Substitutions in a minibinder against a BolA family transcriptional regulator

The target, a BolA family transcriptional regulator from Pseudomonadota, is modelled with this sequence: MRDLMAQRLQPLDLQVYDFRDDSHLHAGHAGNKGGGHYAILLVSEQFVGVSRLQRQRVVQDLLADLFADKKIHALSIVAKTPDEYFA

The starting design is a 66-residue minibinder: MKIKYIKKTFNEKENSELLEKVMSLDLTVGPPPEKGKLLFFFEKEGLLWKMIVDKNNFTLYIPIKQ

Here is the predicted structure of the unmutated complex.
């Protein structure tokens, strides 16, 4: 999943890509039954001047096939500019 | 305890401050309910809230303890 998301997110020219798989917190209930729970931190200059909502829309559009194929059940997205992240 | 949900729809342009406040929360993204929409969840006061964002509007599903 880490590398698959990285491939889909290539158009963002990420300065930072951090990935966590939180699916194990739900292993007793979610097993093989409907995708994982993930958290990503994304840092890109392309987020400069882009609203929090529009950042979410851009990222989710790039990952659309992963949601459609039920590979993602829940996703936490933190999308920041380099200035926001390194300040 | 029973939880009832109230559904309220807001125009994004007219309610940009409320939308900004919600977008600043710790949001979890769920599968889009349909093309062009976004689905978010967040916790507030120990209850799970839902928000659906469309092109011009957002809808809050507000939990109420009864």
């Amino acid at each position: 999943m880490r590398d698959l998301m990285a491939q889909r997110l290539q158009p963002l020219d990420l300065q930072v890509y951090d990935f966590r798989d939180d699916s194990h917190l739900h292993a007793g209930h979610a097993g093989n039954k409907g995708g994982g729970h993930y958290a990503i931190l994304l840092v890109s200059e392309q987020f400069v001047g882009v609203s929090r909502l529009q950042r979410q829309r851009v990222v989710q559009d790039l990952l659309a096939d992963l949601f459609a194929d039920k590979k993602i059940h829940a996703l936490s997205i933190v999308a920041k500019t380099p200035d926001e992240y390194f300040a | 305890m029973k939880i009832k949900y109230i559904k309220k729809t807001f125009n994004e342009k007219e309610n940009s401050e409320l939308l900004e406040k919600v977008m600043s929360l710790d949001l979890t993204v769920g599968p889009p309910p349909e093309k062009g929409k976004l689905l978010f969840f967040f916790e507030k006061e120990g209850l799970l809230w839902k928000m659906i964002v469309d092109k011009n509007n957002f809808t809050l599903y507000i939990p109420i303890k009864q």

The site on the target has a helical part (Arg52, Leu53, Gln56, Arg57, Gln60 and Phe67) and a strand running from Ala74 to Ile77, preceded by a loop that holds His73. In the starting design, the binder's second strand forms a backbone hydrogen bond from Val29 to target Leu75. Binder Met23, Leu38 and Phe40 lie against the helical part, and binder Pro31 and Pro32 meet target Phe67.

All structures and effects on binding described here are computed predictions, not laboratory measurements. Each mutant is made from, and compared with, the best binder so far, called the template.

The S24P, V29A mutant is predicted to lose affinity for the target. Val29 rests against target Gln60, Phe67, Leu75 and Ile77, whereas alanine retains only the backbone bond to Leu75. In the binder's first helix, Pro24 meets target Arg52 as serine does. Lost nonpolar packing is a plausible cause, but proline can also distort a helix, and the two effects are not separated.

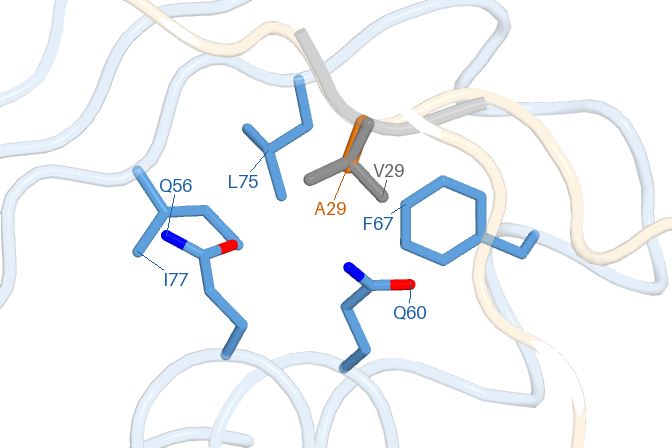
V29A is shown with the old side chain in gray, the new one in orange, and target Gln56, Gln60, Phe67, Leu75 and Ile77 in blue. These views use one predicted model apiece and draw its polar contacts as dashes; the description keeps to bonds found in a majority of the models.

Predicted affinity for the D54E mutant stays about the same. Asp54, on the binder's fourth strand, only grazes target Arg57. Glutamate forms a backbone-mediated hydrogen bond with that residue, while binder Phe40 loses contact with target Leu53. The exchange brings no clear benefit and is not kept.

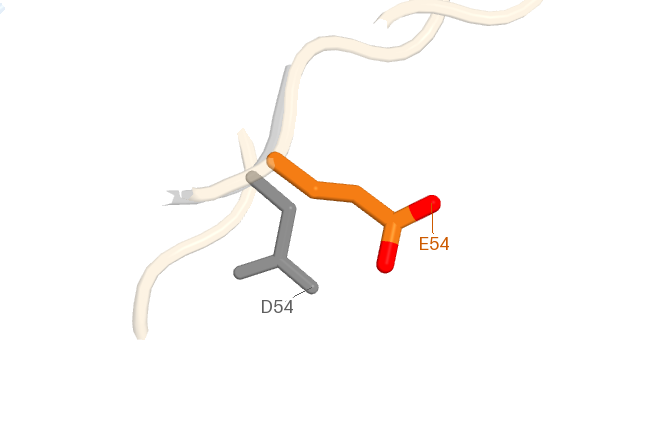
D54E is shown with no target residue near enough to be drawn.

If E12D is introduced into the binder, binding is expected to stay about the same. Glu12 sits in a loop at the edge of target Leu53, and the shorter aspartate has no lasting contact with the target. Binder Pro31 also leaves target Phe67. The glutamate appears to contribute little, and the template is unchanged.

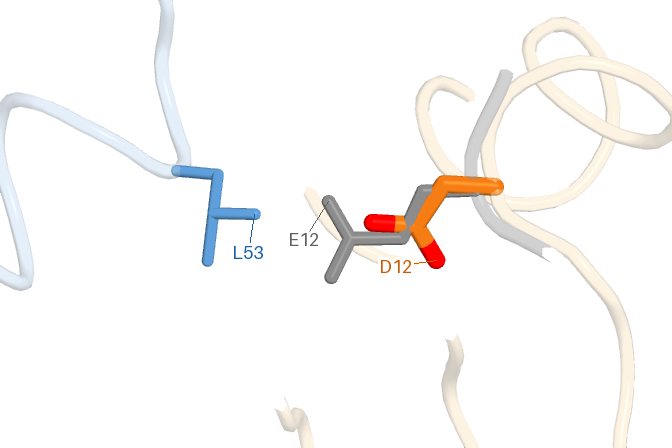
E12D is shown beside target Leu53.

Against the template, the L19F mutant is predicted to bind far more weakly. Leu19, in the binder's first helix, scarcely reaches target Leu53. Phenylalanine packs against it, while binder Pro31 loses target Phe67. These contacts do not explain so large a drop, although the rigid ring may fit poorly between the helix and its neighbours.

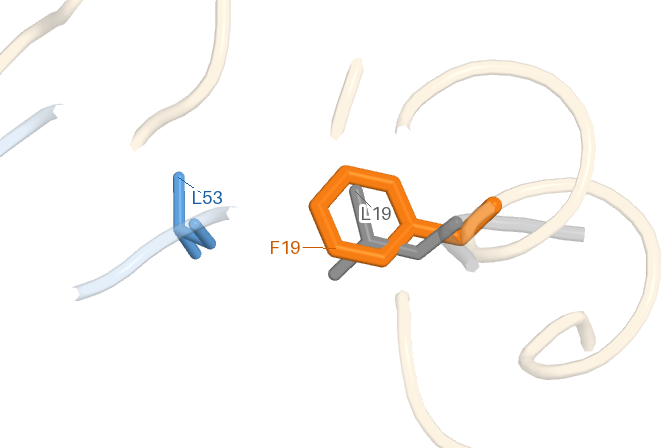
L19F is shown beside target Leu53.

The M23L, T28M, P31K mutant is expected to lose affinity. In the binder's first helix, Leu23 keeps target Arg52 and Leu53 but gives up methionine's contact with Gln56. On the second strand, Met28 extends beyond threonine's partner, target Ala74, to His37, Leu75 and Ser76. Binder Lys31 still meets target Phe67 from the loop, but binder Ser24, Pro32 and Phe40 lose target Arg52, Phe67 and Leu53, respectively. Wider contact along the strand apparently fails to offset the losses, and no single substitution can be blamed.

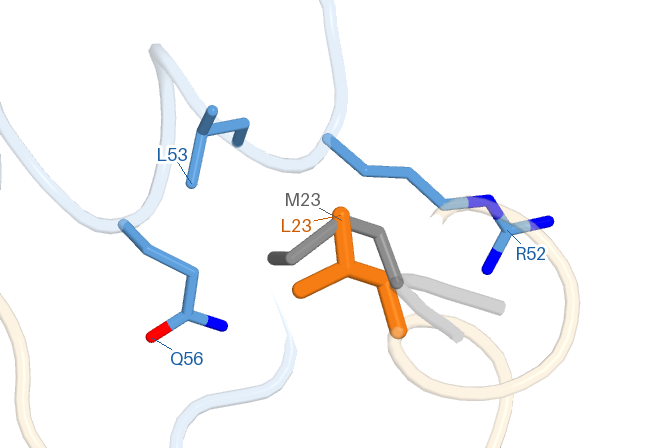
M23L is shown with target Arg52, Leu53 and Gln56.

Predicted affinity for the M23F mutant goes down sharply. Phenylalanine touches target Arg52, Leu53 and Gln56 just as methionine does, but binder Ser24, Pro31 and Phe40 lose target Arg52, Phe67 and Leu53, respectively. This suggests that flexible methionine adapts to the surface, whereas a bulky ring displaces other parts of the interface.

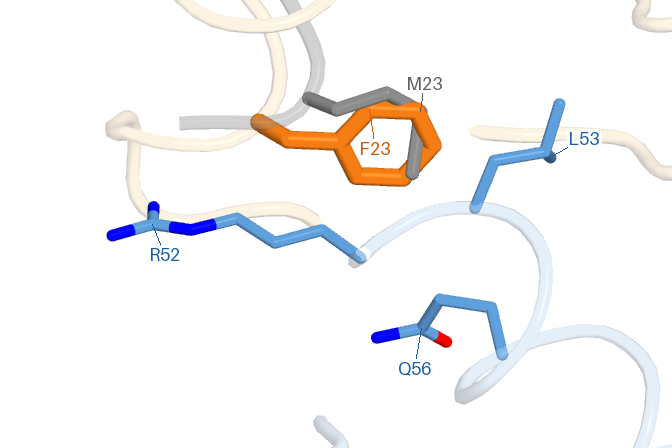
M23F is shown with target Arg52, Leu53 and Gln56.

If M23F and D54Y are introduced together, binding is predicted to weaken. Binder Phe23 has the same partners as before, and the Ser24 and Phe40 losses recur. Binder Tyr54 makes no stable contact, while binder Glu12 gains packing with target Leu53 and a salt bridge to Arg57. The drop is smaller than for M23F alone, so any relief from the tyrosine is probably indirect. The starting design remains the template.

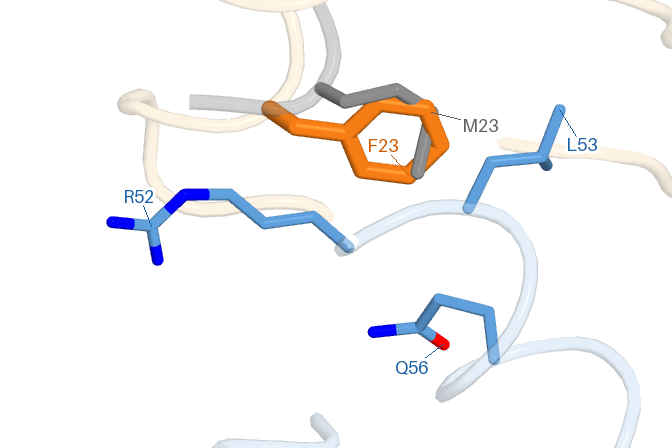
M23F in the double mutant is shown with target Arg52, Leu53 and Gln56.

Compared with the template, the T28I, L38M mutant is predicted to bind more tightly. Binder Ile28 keeps target Ala74 and adds Ser76. On the binder's third strand, Leu38 touches target Arg57 and Gln60, and methionine extends this to Leu53 and Gln56. Binder Pro31 and Phe40 lose target Phe67 and Leu53, respectively. The unbranched methionine may follow the target helix more closely, although neither substitution is tested alone. This mutant becomes the template.

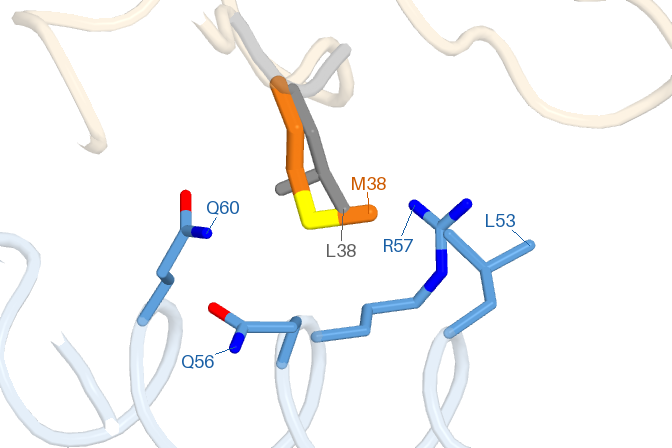
L38M is shown with target Leu53, Gln56, Arg57 and Gln60.

The V53I mutant is expected to keep roughly the affinity of the template. Binder Val53, on the fourth strand, lies against target Leu53, and isoleucine does the same. The added carbon finds no new partner, and valine is retained.

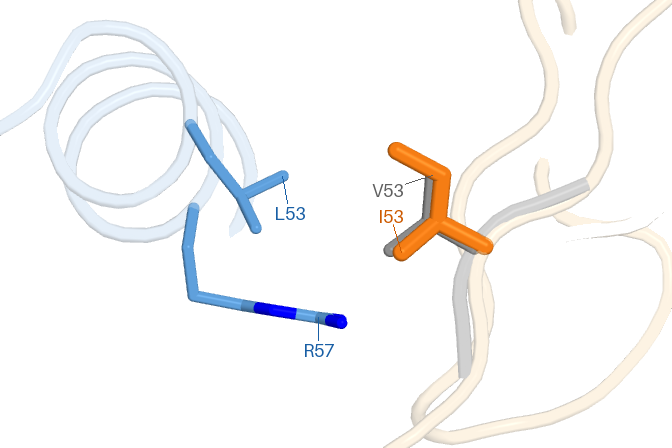
Binder V53I is shown with target Leu53 and Arg57.

Predicted affinity for the V29L mutant goes up. Leucine keeps the backbone bond to target Leu75 and the packing with Gln60, Phe67 and Leu75, but not with Ile77. Binder Pro31 gains target His73, binder Lys37 gains a backbone hydrogen bond to target Gln60, and binder Phe40 regains target Leu53. Binder Met23 and Ser24 lose target Gln56 and Arg52, respectively. Since leucine itself adds no partner, its longer side chain may help by changing how the binder sits. V29L is carried forward.

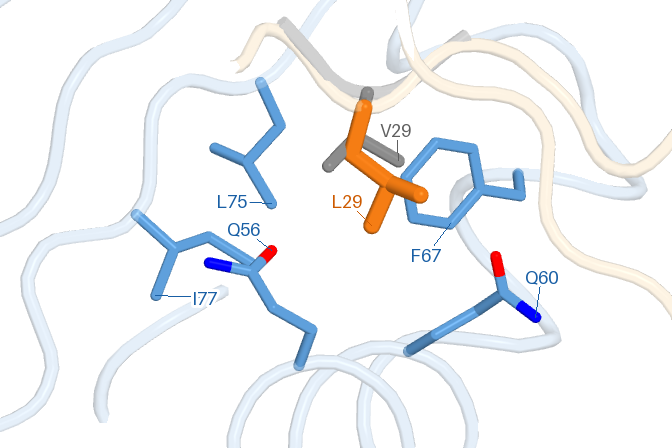
V29L is shown with target Gln56, Gln60, Phe67, Leu75 and Ile77.

If E20D is introduced, modelled binding stays about the same. In the template, Glu20 of the binder's first helix lies along target Arg52 and forms a salt bridge with it. The shorter aspartate holds neither contact, which suggests that this salt bridge is worth little here, as is common for charge pairs exposed to water. Glu20 stays.

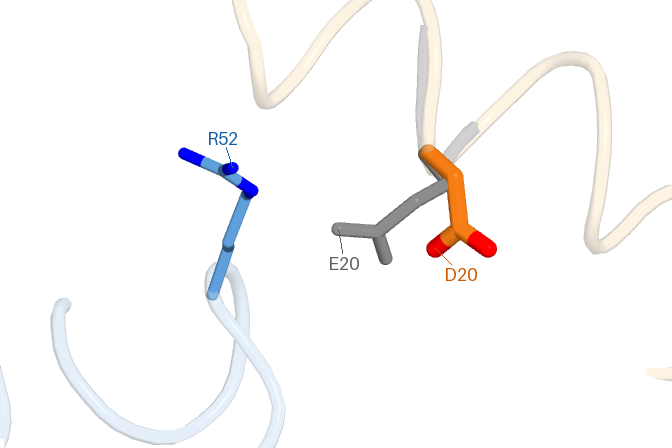
E20D is shown beside target Arg52.

Relative to the template, the L29E, G30D mutant is predicted to bind far more weakly. Binder Glu29 keeps the backbone bond, still touches target Gln60 and Phe67, and adds a hydrogen bond to Gln60, but it loses packing with Leu75. Binder Asp30, like the glycine it replaces, only brushes the target near Phe67 and His73. Among other shifts, binder Pro31 moves from target His73 to Phe67, and binder Phe40 loses target Leu53. Placing a carboxylate against a largely nonpolar patch is probably costly, although either acid could be responsible.

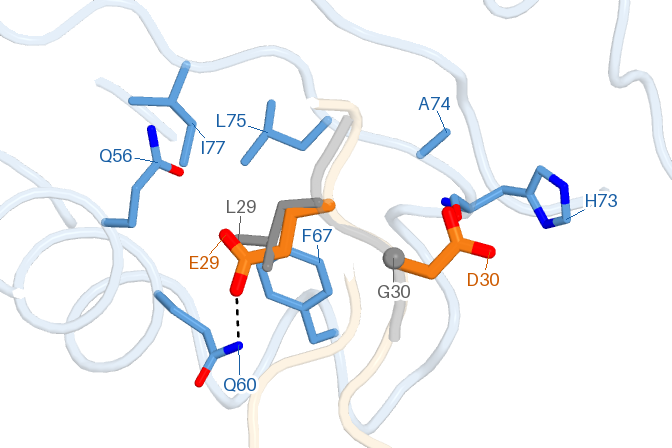
L29E and G30D are shown with target residues including Gln60, Phe67, His73 and Leu75.

The S24D, I28A, G30K mutant is predicted to gain affinity. Binder Asp24 turns serine's marginal contact with target Arg52 into a salt bridge. Binder Lys30 supplies the reach that glycine lacks, hydrogen bonding to the backbone and side chain of target His73 and resting on Ala74. Binder Ala28 gives up isoleucine's packing and only skims the target strand.

Elsewhere, binder Leu19 gains target Leu53, and binder Glu20 and Met23 form backbone hydrogen bonds to target Arg52. Binder Glu20, Leu29 and Met38 lose packing with target Arg52, Leu75 and Gln60, respectively. The new polar contacts plausibly account for the gain, but the credit cannot be divided. All three substitutions enter the template.

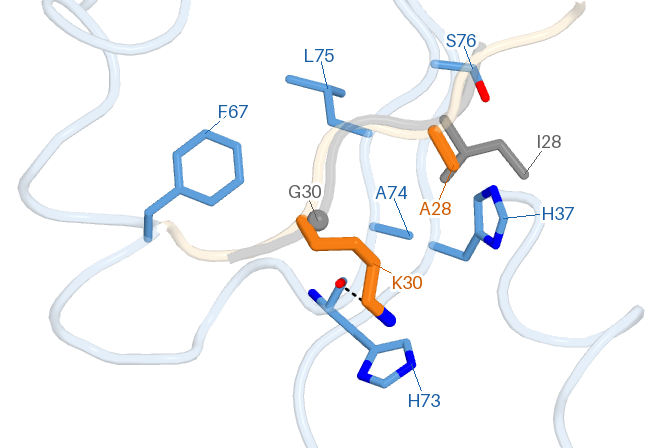
G30K and I28A are shown with target His37, Phe67, His73, Ala74, Leu75 and Ser76.

Predicted affinity for the E20D, F40Q mutant falls steeply. Binder Asp20 keeps the backbone bond to target Arg52 and adds a salt bridge. On the binder's third strand, Gln40 trades phenylalanine's packing against target Leu53 and Gln56 for a hydrogen bond to Gln56. Binder Lys30 loses its bonds to target His73 and binder Pro32 leaves target Phe67, though binder Asp54 gains a backbone bond to target Arg57. Because E20D alone is neutral on an earlier template, removal of the aromatic ring is the likelier cause.

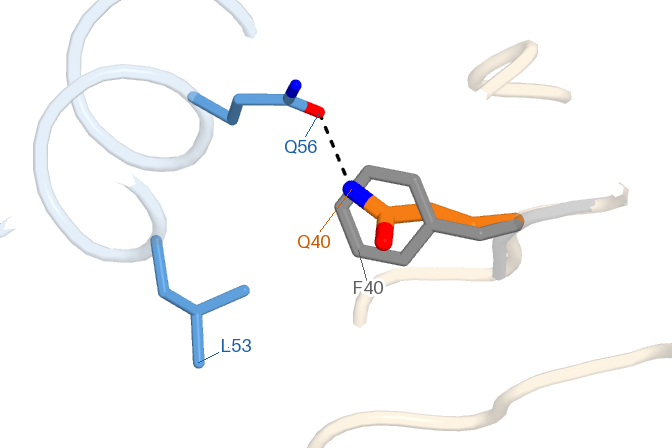
F40Q is shown with target Leu53 and Gln56.

If L29V is introduced, restoring the original valine, binding is expected to weaken greatly. Valine adds packing with target Leu75 and Ile77, and binder Met38 regains target Gln60. However, binder Leu19 loses target Leu53, binder Glu20 loses its bond to target Arg52, and binder Lys30 loses its bond to the target His73 backbone. As with V29L, leucine seems to position the rest of the binder better despite touching less of the site itself, and it is retained.

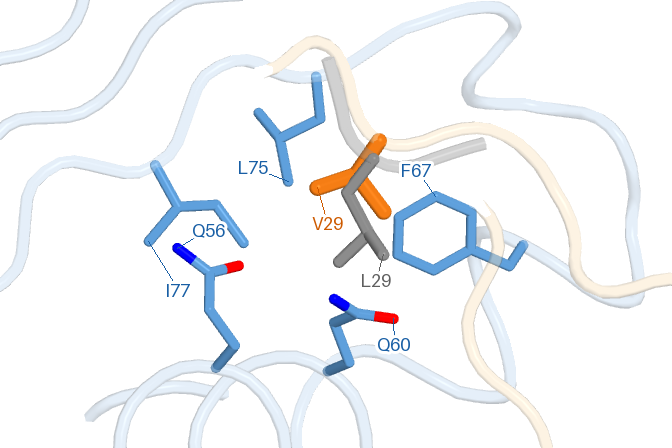
L29V is shown with target Gln56, Gln60, Phe67, Leu75 and Ile77.

The E12M mutant and the template are predicted to bind about equally. From the binder loop, methionine settles against target Leu53, which glutamate hardly reaches. Binder Leu29 regains packing with target Leu75, and binder Gly36 forms a backbone bond to target Arg57. As with E12D, the position appears to matter little, and the substitution is not kept.

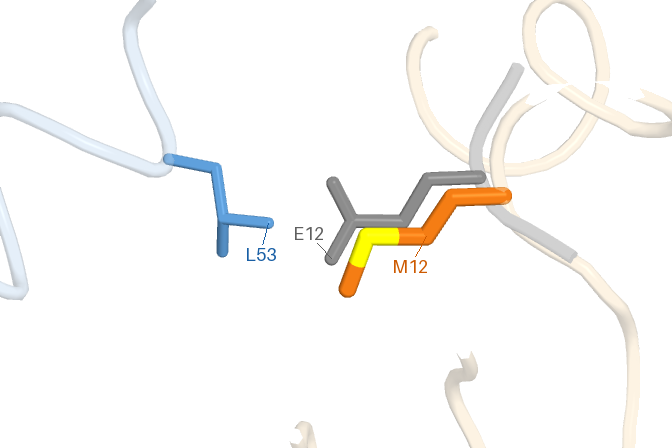
E12M is shown beside target Leu53.

The best design carries S24D, T28A, V29L, G30K and L38M. It is predicted to bind far better than the starting design, with a confidently modelled interface, and has this sequence: MKIKYIKKTFNEKENSELLEKVMDLDLALKPPPEKGKMLFFFEKEGLLWKMIVDKNNFTLYIPIKQ

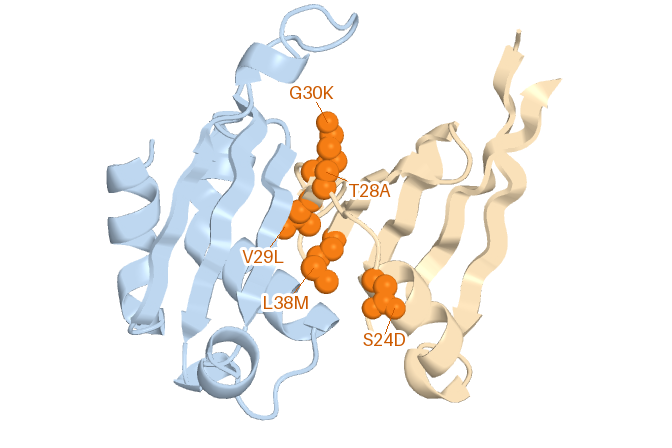
The final complex is shown with the target in pale blue, the binder in pale orange, and side chains that differ from the start as orange spheres.

For this target, the predictions favor a binder strand that bonds through its backbone to target Leu75 and presents leucine at position 29 to target Gln60 and Phe67, with binder Pro31 and Pro32 also covering Phe67. They favor a nonpolar cluster around target Leu53, formed by binder Leu19 and Val53, flexible methionines at 23 and 38, and an aromatic ring at 40. They also favor an acid at binder position 24 for target Arg52 and a long hydrogen bond donor at 30 for target His73, although these, like Met38, are supported only in combination with other substitutions.

The predictions disfavor phenylalanine at binder positions 19 and 23 and valine in place of Leu29. Mutants with several substitutions also argue against alanine at 29, acids at 29 and 30, proline at 24 and glutamine at 40. Extra contacts from binder positions 12 and 54 leave predicted affinity about unchanged, so a new contact is best judged by what happens to the rest of the interface.